# Designing a nanobody against an Acinetobacter TetR-family regulator

The target is a TetR-family transcriptional regulator from Acinetobacter, possibly just one domain of it. The site is mostly helical, combining an N-terminal stretch with a later, acid-rich one.

Target sequence: MAFNSHEDLRSYLIQTLIGFYQKITCVENAAFMRLVIERSQSDPELALYLHERGPEYVQKTIACALAQATQQGKINCSQPLHSAIMYFGILRNIEWKVTMGVPMKIDDQEILDHIEYCVDVFLNGHRIS

Starting nanobody: QVQLVESGGGLVQAGGSLRLSCAASGNISSILIMGWYRQTPGSQRELVATIRMKNSKYAGNTNYVDSVKGRFTISGDNAKNTVYLQMSSLKPEDTAVYYCNLVAIFGPPGGDPNYWGQGTQVTVSS

In silico complex, binder last:
Amino acid sequence: MAFNSHEDLRSYLIQTLIGFYQKITCVENAAFMRLVIERSQSDPELALYLHERGPEYVQKTIACALAQATQQGKINCSQPLHSAIMYFGILRNIEWKVTMGVPMKIDDQEILDHIEYCVDVFLNGHRIS
Amino acid sequence: QVQLVESGGGLVQAGGSLRLSCAASGNISSILIMGWYRQTPGSQRELVATIRMKNSKYAGNTNYVDSVKGRFTISGDNAKNTVYLQMSSLKPEDTAVYYCNLVAIFGPPGGDPNYWGQGTQVTVSS
Repeated sequence: MAFNSHEDLRSYLIQTLIGFYQKITCVENAAFMRLVIERSQSDPELALYLHERGPEYVQKTIACALAQATQQGKINCSQPLHSAIMYFGILRNIEWKVTMGVPMKIDDQEILDHIEYCVDVFLNGHRIS
Repeated sequence: QVQLVESGGGLVQAGGSLRLSCAASGNISSILIMGWYRQTPGSQRELVATIRMKNSKYAGNTNYVDSVKGRFTISGDNAKNTVYLQMSSLKPEDTAVYYCNLVAIFGPPGGDPNYWGQGTQVTVSS
């Protein structure tokens, strides 16, 4: 994916995390993840298959976008896969809480505040110096 | 389902002004960001401006592509779920189809949170 501006990249990264937030807060997704965790000891091939088709695929997609933005001179990202893993880590604490059934009140505006903050920190760490 | 109604495009001489409007309607649970993109034939759609909507300490925060800073102003009306783009000092290179964009949290898990208008043509003559 080619980006016309740094602002296009920023919007892409924010919107991708909004989509991921919708996925991890879905009751059906949380129930599915609990099932996968429960079965992982007896069916490790299932866990590997799901990892490859979900998390790994999405991480590779973002890694490719970061590499291309670097080639375009929009950012400086020397390790795109490492950066993609860090990027998806932004929402891991929320995903953990939802999956484990930890009671929490989530305001959509506060989540967007958090996402914007984290994406801006992430991009500042990848600025061209 | 979400509908975006755009208005305000047209033909204007270089140096002139236009004001674009976009109103969102339909099954909207929470609008987070609204904005404008533009596209010329044979090019990818590019961001022009965005504005953070609704109740947040970041409400009203704007973002612009460098080529329009100082000339374009985005503003929002949360009560009407409407965004405006005031375009001033227009140049022939601003000629494009302008698309309203809306980002919201609703719909299928992991789906695309973006919603798009049909586009409105802006033509700036020399």

Residues are numbered sequentially along each chain, without an antibody scheme. All structures and binding effects here come from computation, not measurement. Each round mutates the best design so far, the incumbent, and is compared with it.

## Round 1: Ile105His

Evaluated first, Ile105His is predicted to bind more weakly than the starting design. In CDR3, Ile105 rests against target Ile18, Tyr21, Gln22 and Asp108, whereas histidine only grazes Asp108. A polar ring probably suits this partly hydrophobic patch less well. Isoleucine stays.

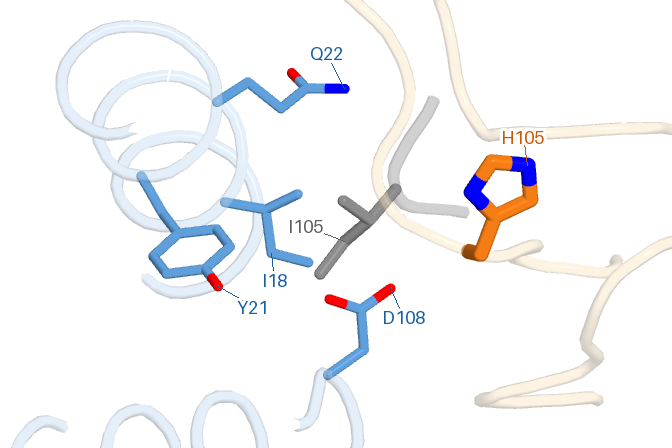
Ile105His beside target Ile18, Tyr21, Gln22 and Asp108, with the old side chain gray, the new one orange and target residues blue. Dashes in these pictures mark polar contacts in a single prediction; the description keeps to bonds found in a majority of the models.

## Round 2: Asn55Arg + Phe106Gly

Once Asn55Arg + Phe106Gly is introduced, the nanobody becomes a much tighter binder in the model. Both original residues only brush the target. In CDR2, Arg55 now forms a salt bridge with target Asp107 and lies against Gln109. In CDR3, the Gly106 backbone hydrogen-bonds to target Gln22, perhaps because removing the ring lets the loop approach. Either could be responsible, and both enter the incumbent.

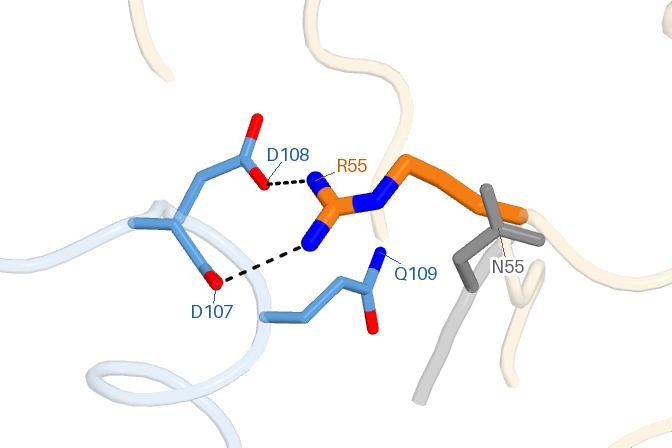
Asn55Arg with target Asp107, Asp108 and Gln109.

## Round 3: Pro113Ala

The predicted affinity of Pro113Ala comes out about even with the incumbent's. This CDR3 proline sits on target Gln15 and Ile18, while alanine only skims Ile18, Gly19 and Gln22. Gains elsewhere, including binder Leu32 meeting target Ile18, may compensate. Proline stays.

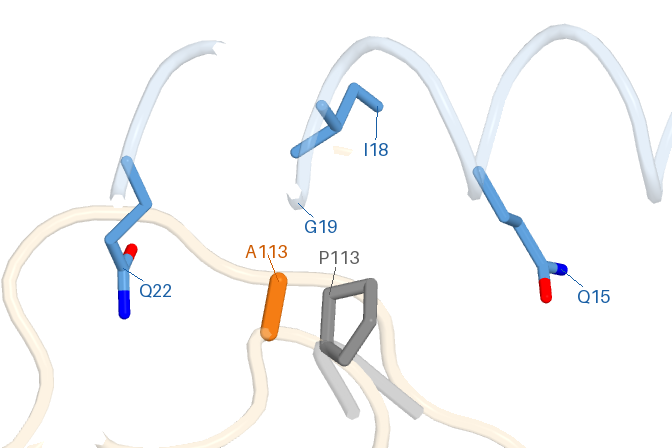
Pro113Ala with target Gln15, Ile18, Gly19 and Gln22.

## Round 4: Arg52Tyr + Met53Asn + Val103Thr

According to the structural model, Arg52Tyr + Met53Asn + Val103Thr greatly decreases binding. Arg52 in CDR2 forms salt bridges with target Asp113 and Glu116, hydrogen-bonds to Gln109 and leans on Leu112. The pose now shifts, and Tyr52 instead bonds to target Glu7, Arg10 and Ser11. Asn53 loses methionine's backbone bond to target Gln109, while Thr103 adds a hydrogen bond to target Gln15. The blame cannot be divided, and all are dropped.

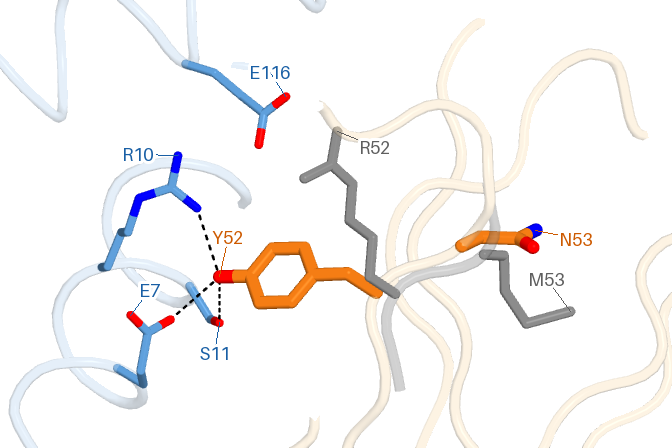
Arg52Tyr + Met53Asn with target Glu7, Arg10, Ser11 and Glu116, the old binder laid onto the new pose.

## Round 5: Ile33Gln

Evaluated next, Ile33Gln is predicted to bind far more weakly. Ile33 in CDR1 presses against target Leu112, but glutamine finds no stable partner, and contacts rearrange elsewhere. An exposed leucine likely needs a nonpolar neighbour here, so isoleucine remains.

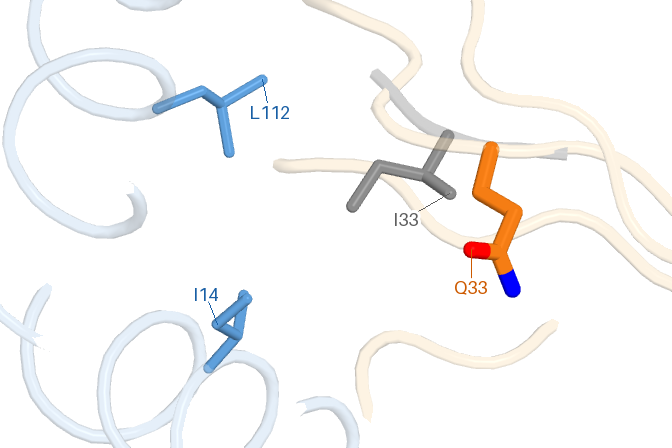
Ile33Gln with target Ile14 and Leu112.

## Round 6: Ser30Val

With Ser30Val, the nanobody becomes a weaker binder in the model. Ser30 in CDR1 hydrogen-bonds to target Asp108. Valine has no side-chain donor and hardly reaches it, suggesting that this carboxylate prefers a polar partner. The incumbent stands.

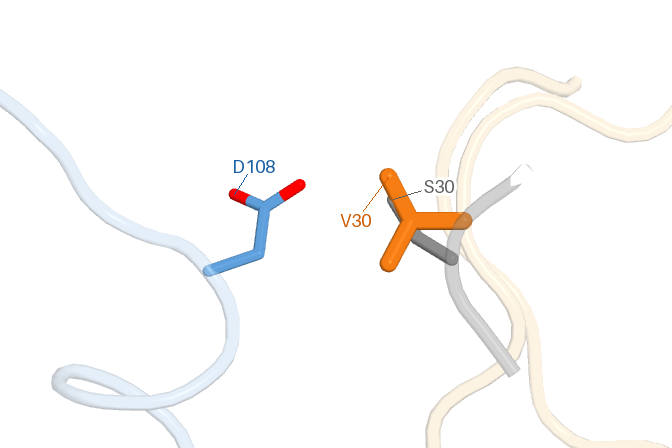
Ser30Val with target Asp108.

## Round 7: Gly110Thr

The computed affinity of Gly110Thr comes out ahead. In CDR3, glycine grazes target Gly19, Gln22 and Lys23, and threonine makes no lasting contact, so local contacts do not explain the gain. It may act through loop shape. Elsewhere, binder Tyr37 bonds to target Gln15 and Leu32 meets target Ile18, while the Arg55 salt bridge disappears. Thr110 joins the incumbent.

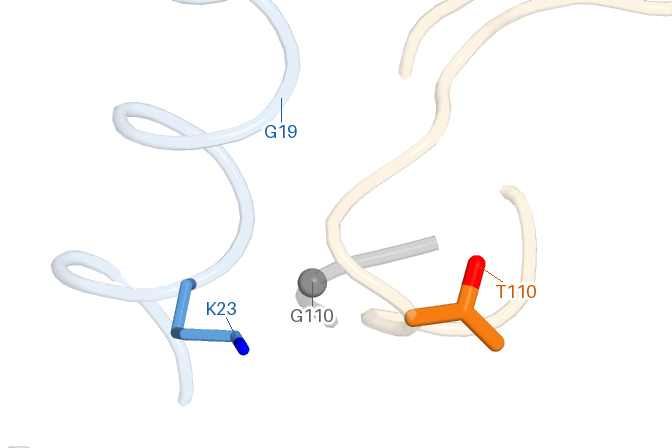
Gly110Thr with target Gly19 and Lys23.

## Round 8: Arg52Asn

In the structural model, Arg52Asn decreases binding. Asparagine still touches target Leu112 and hydrogen-bonds to Glu116, but gives up the salt bridges and the bond to Gln109. Losing charge and reach beside these acids plausibly explains the cost in this incumbent, which keeps arginine.

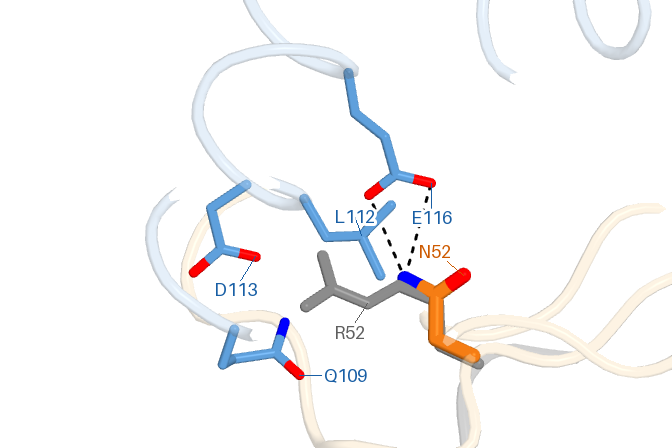
Arg52Asn with target Gln109, Leu112, Asp113 and Glu116.

## Round 9: Ser56Pro + Asn114Glu

Evaluated together, Ser56Pro + Asn114Glu gives weaker predicted binding. Ser56 in CDR2 hydrogen-bonds to target Asp113, and Asn114 in CDR3 to target Gln15. Neither replacement holds a contact, and binder Tyr37 also releases Gln15. Any of these losses could matter, and neither mutation is kept.

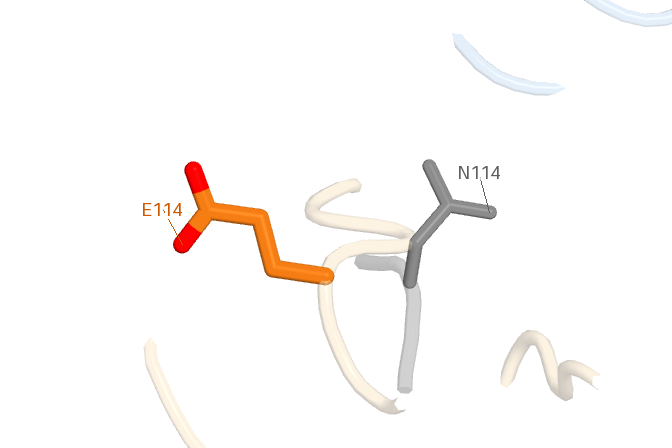
Asn114Glu, the old binder laid onto the new pose, with no target residue close enough to draw.

## Round 10: Arg52Tyr + Pro109Gln

Once Arg52Tyr + Pro109Gln is introduced, predicted binding becomes far weaker. The mutations remove Arg52's charge and the CDR3 proline that rests on target Cys26. The model cannot place this variant reliably, so its contacts are unknown. Tyr52 again accompanies a large loss, though it is never tested alone. The incumbent stands.

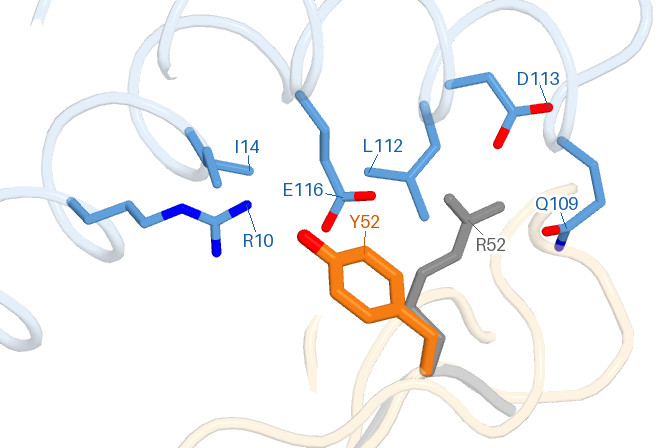
Arg52Tyr, laid onto the earlier design's pose, with target Arg10, Ile14, Gln109, Leu112, Asp113 and Glu116.

## Round 11: Pro108Thr

The predicted affinity of Pro108Thr comes out roughly even. This CDR3 proline only brushes target Gln22, and threonine has no consistent contact, so the position seems peripheral. Proline is retained.

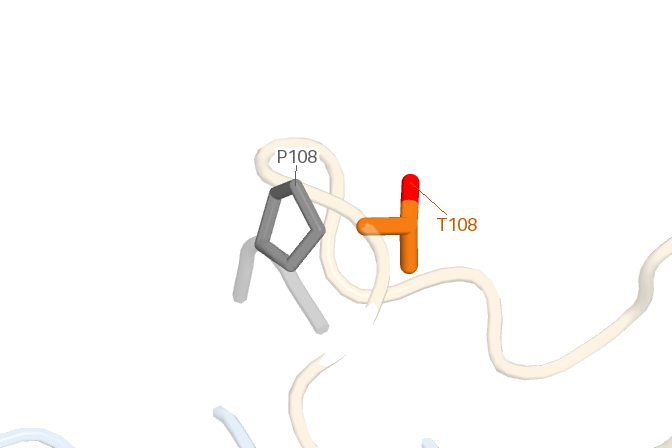
Pro108Thr, with no target residue close enough to draw.

## Round 12: Ser56Thr + Pro108Leu + Pro113Phe

According to the model, Ser56Thr + Pro108Leu + Pro113Phe sharply decreases binding. Thr56 loses the bond to target Asp113 despite keeping a hydroxyl, and Leu108 makes no stable contact. Phe113 covers target Gln15, Ile18 and Gly19 as proline does, but binder Tyr37 lets go of Gln15. Replacing both prolines might also loosen CDR3. No single cause is isolated, and all are discarded.

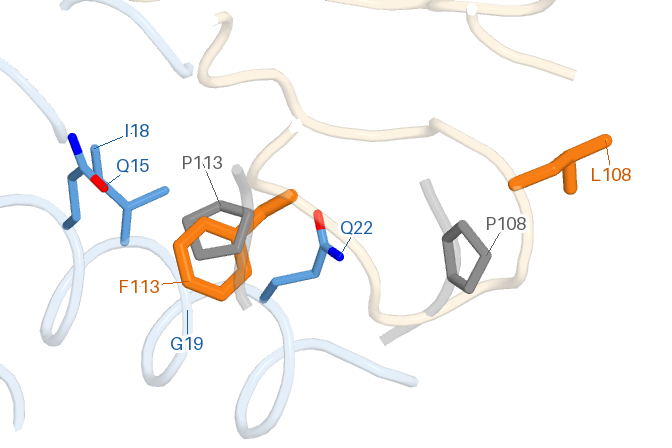
Pro113Phe + Pro108Leu with target Gln15, Ile18, Gly19 and Gln22.

## Round 13: Leu32Met + Tyr58Ile

Evaluated as a pair, Leu32Met + Tyr58Ile is predicted to bind about as strongly as the incumbent. In CDR1, methionine keeps leucine's contact with target Leu112 and trades Ile18 for Asp108 and Gln109. In CDR2, Ile58 lies against target Asp113 as tyrosine does. Both positions may tolerate other bulky side chains, but neither change is adopted.

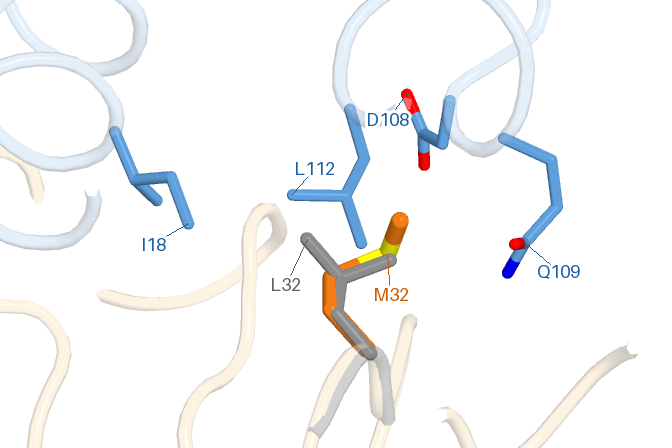
Leu32Met with target Ile18, Asp108, Gln109 and Leu112.

## Round 14: Ser30Arg + Arg52Asn + Arg55Asn

With Ser30Arg + Arg52Asn + Arg55Asn, the nanobody becomes a tighter binder in the model. Arg30 turns a hydrogen bond with target Asp108 into a salt bridge. Asn52 gives up its salt bridges as in round 8, and Asn55 replaces an arginine that no longer holds a contact. Nearby, binder Lys54 meets target Leu112, and Lys57 engages target Gln109 and Asp113. Since Asn52 alone is unfavorable, the gain seems to depend on its companions. All three are carried forward.

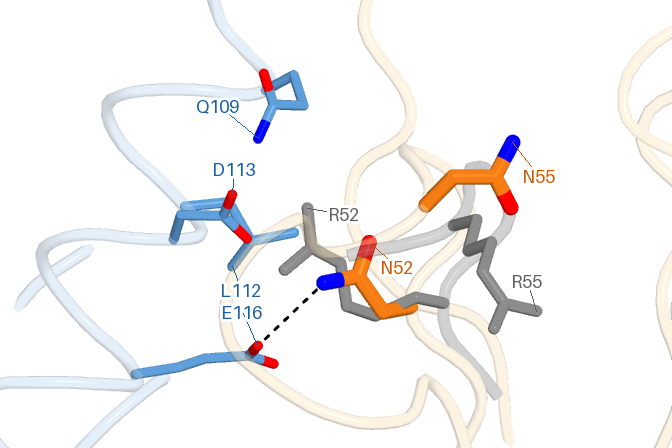
Arg52Asn + Arg55Asn with target Gln109, Leu112, Asp113 and Glu116.

## Round 15: Asn114Arg

The computed affinity of Asn114Arg comes out far behind. Arginine touches target Gln15 but loses asparagine's hydrogen bond. Binder Tyr37 and Leu47 also lose their bonds to target Gln15 and Asp8, respectively. Together with round 9, this suggests that a short, neutral amide fits better than a longer, charged chain. Asparagine stays.

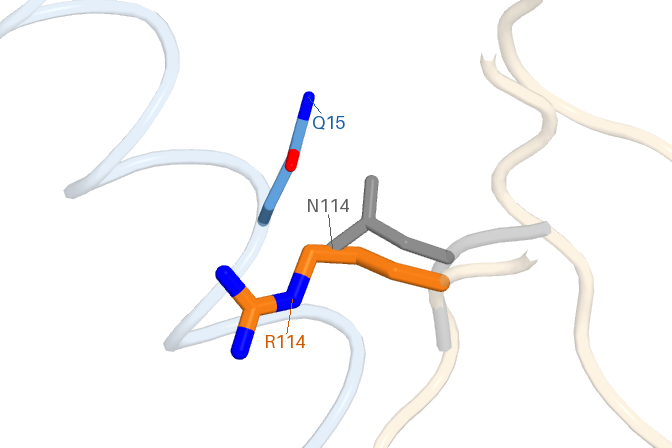
Asn114Arg with target Gln15.

## Round 16: Arg30Asn + Asn52Arg

In the structural model, Arg30Asn + Asn52Arg greatly decreases binding. Asn30 reduces the salt bridge with target Asp108 to a hydrogen bond. Arg52 recovers its salt bridges, but binder Lys54 and Lys57 lose the contacts gained in round 14. The cost could lie at position 30, in the CDR2 arrangement, or both. The incumbent stands.

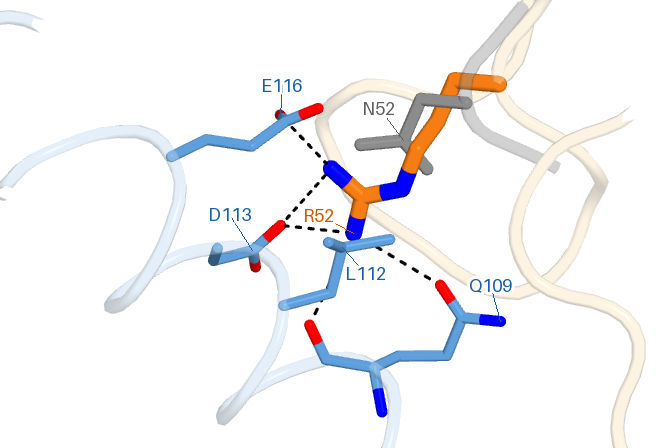
Asn52Arg with target Gln109, Leu112, Asp113 and Glu116.

## What this target wants

The best design comes from round 14 and carries Ser30Arg + Arg52Asn + Phe106Gly + Gly110Thr. It is predicted to bind far more strongly than the start, with a confidently modelled interface.

Final sequence: QVQLVESGGGLVQAGGSLRLSCAASGNISRILIMGWYRQTPGSQRELVATINMKNSKYAGNTNYVDSVKGRFTISGDNAKNTVYLQMSSLKPEDTAVYYCNLVAIGGPPTGDPNYWGQGTQVTVSS

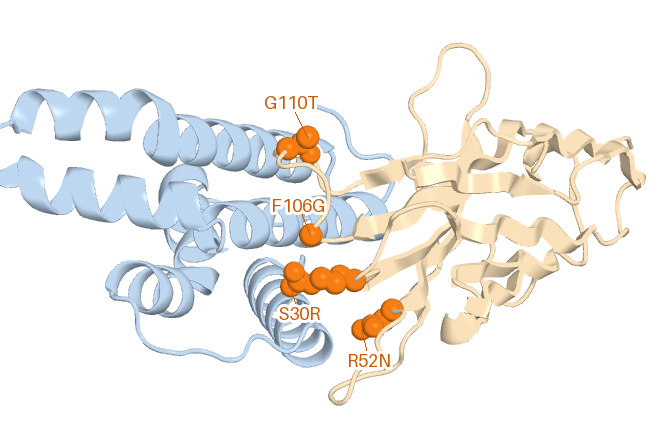
The final complex, target pale blue and binder pale orange, with side chains that differ from the start as orange spheres.

The predictions favor nonpolar packing from binder Ile33 onto target Leu112, and from Ile105 near target Tyr21, with Leu32, Val103 and Pro113 covering target Ile18. They favor Asn114 bonding to target Gln15, alongside framework Tyr37. Gly106 offers its backbone to target Gln22, though its benefit is never isolated, and Thr110 seems to help indirectly.

Along the acidic stretch, the predictions favor well-placed donors: binder Arg30 for target Asp108, Ser56 for Asp113, and position 52 for Glu116. Arginine is preferred at 52 alongside Ser30 and Arg55, but asparagine serves in the final combination, so salt bridges alone are a poor guide.

The predictions argue against glutamine at binder position 33, histidine at 105, valine at 30 and long, charged side chains at 114. Less certainly, because these changes only appear in combinations, they also argue against tyrosine at 52 and against replacing Ser56.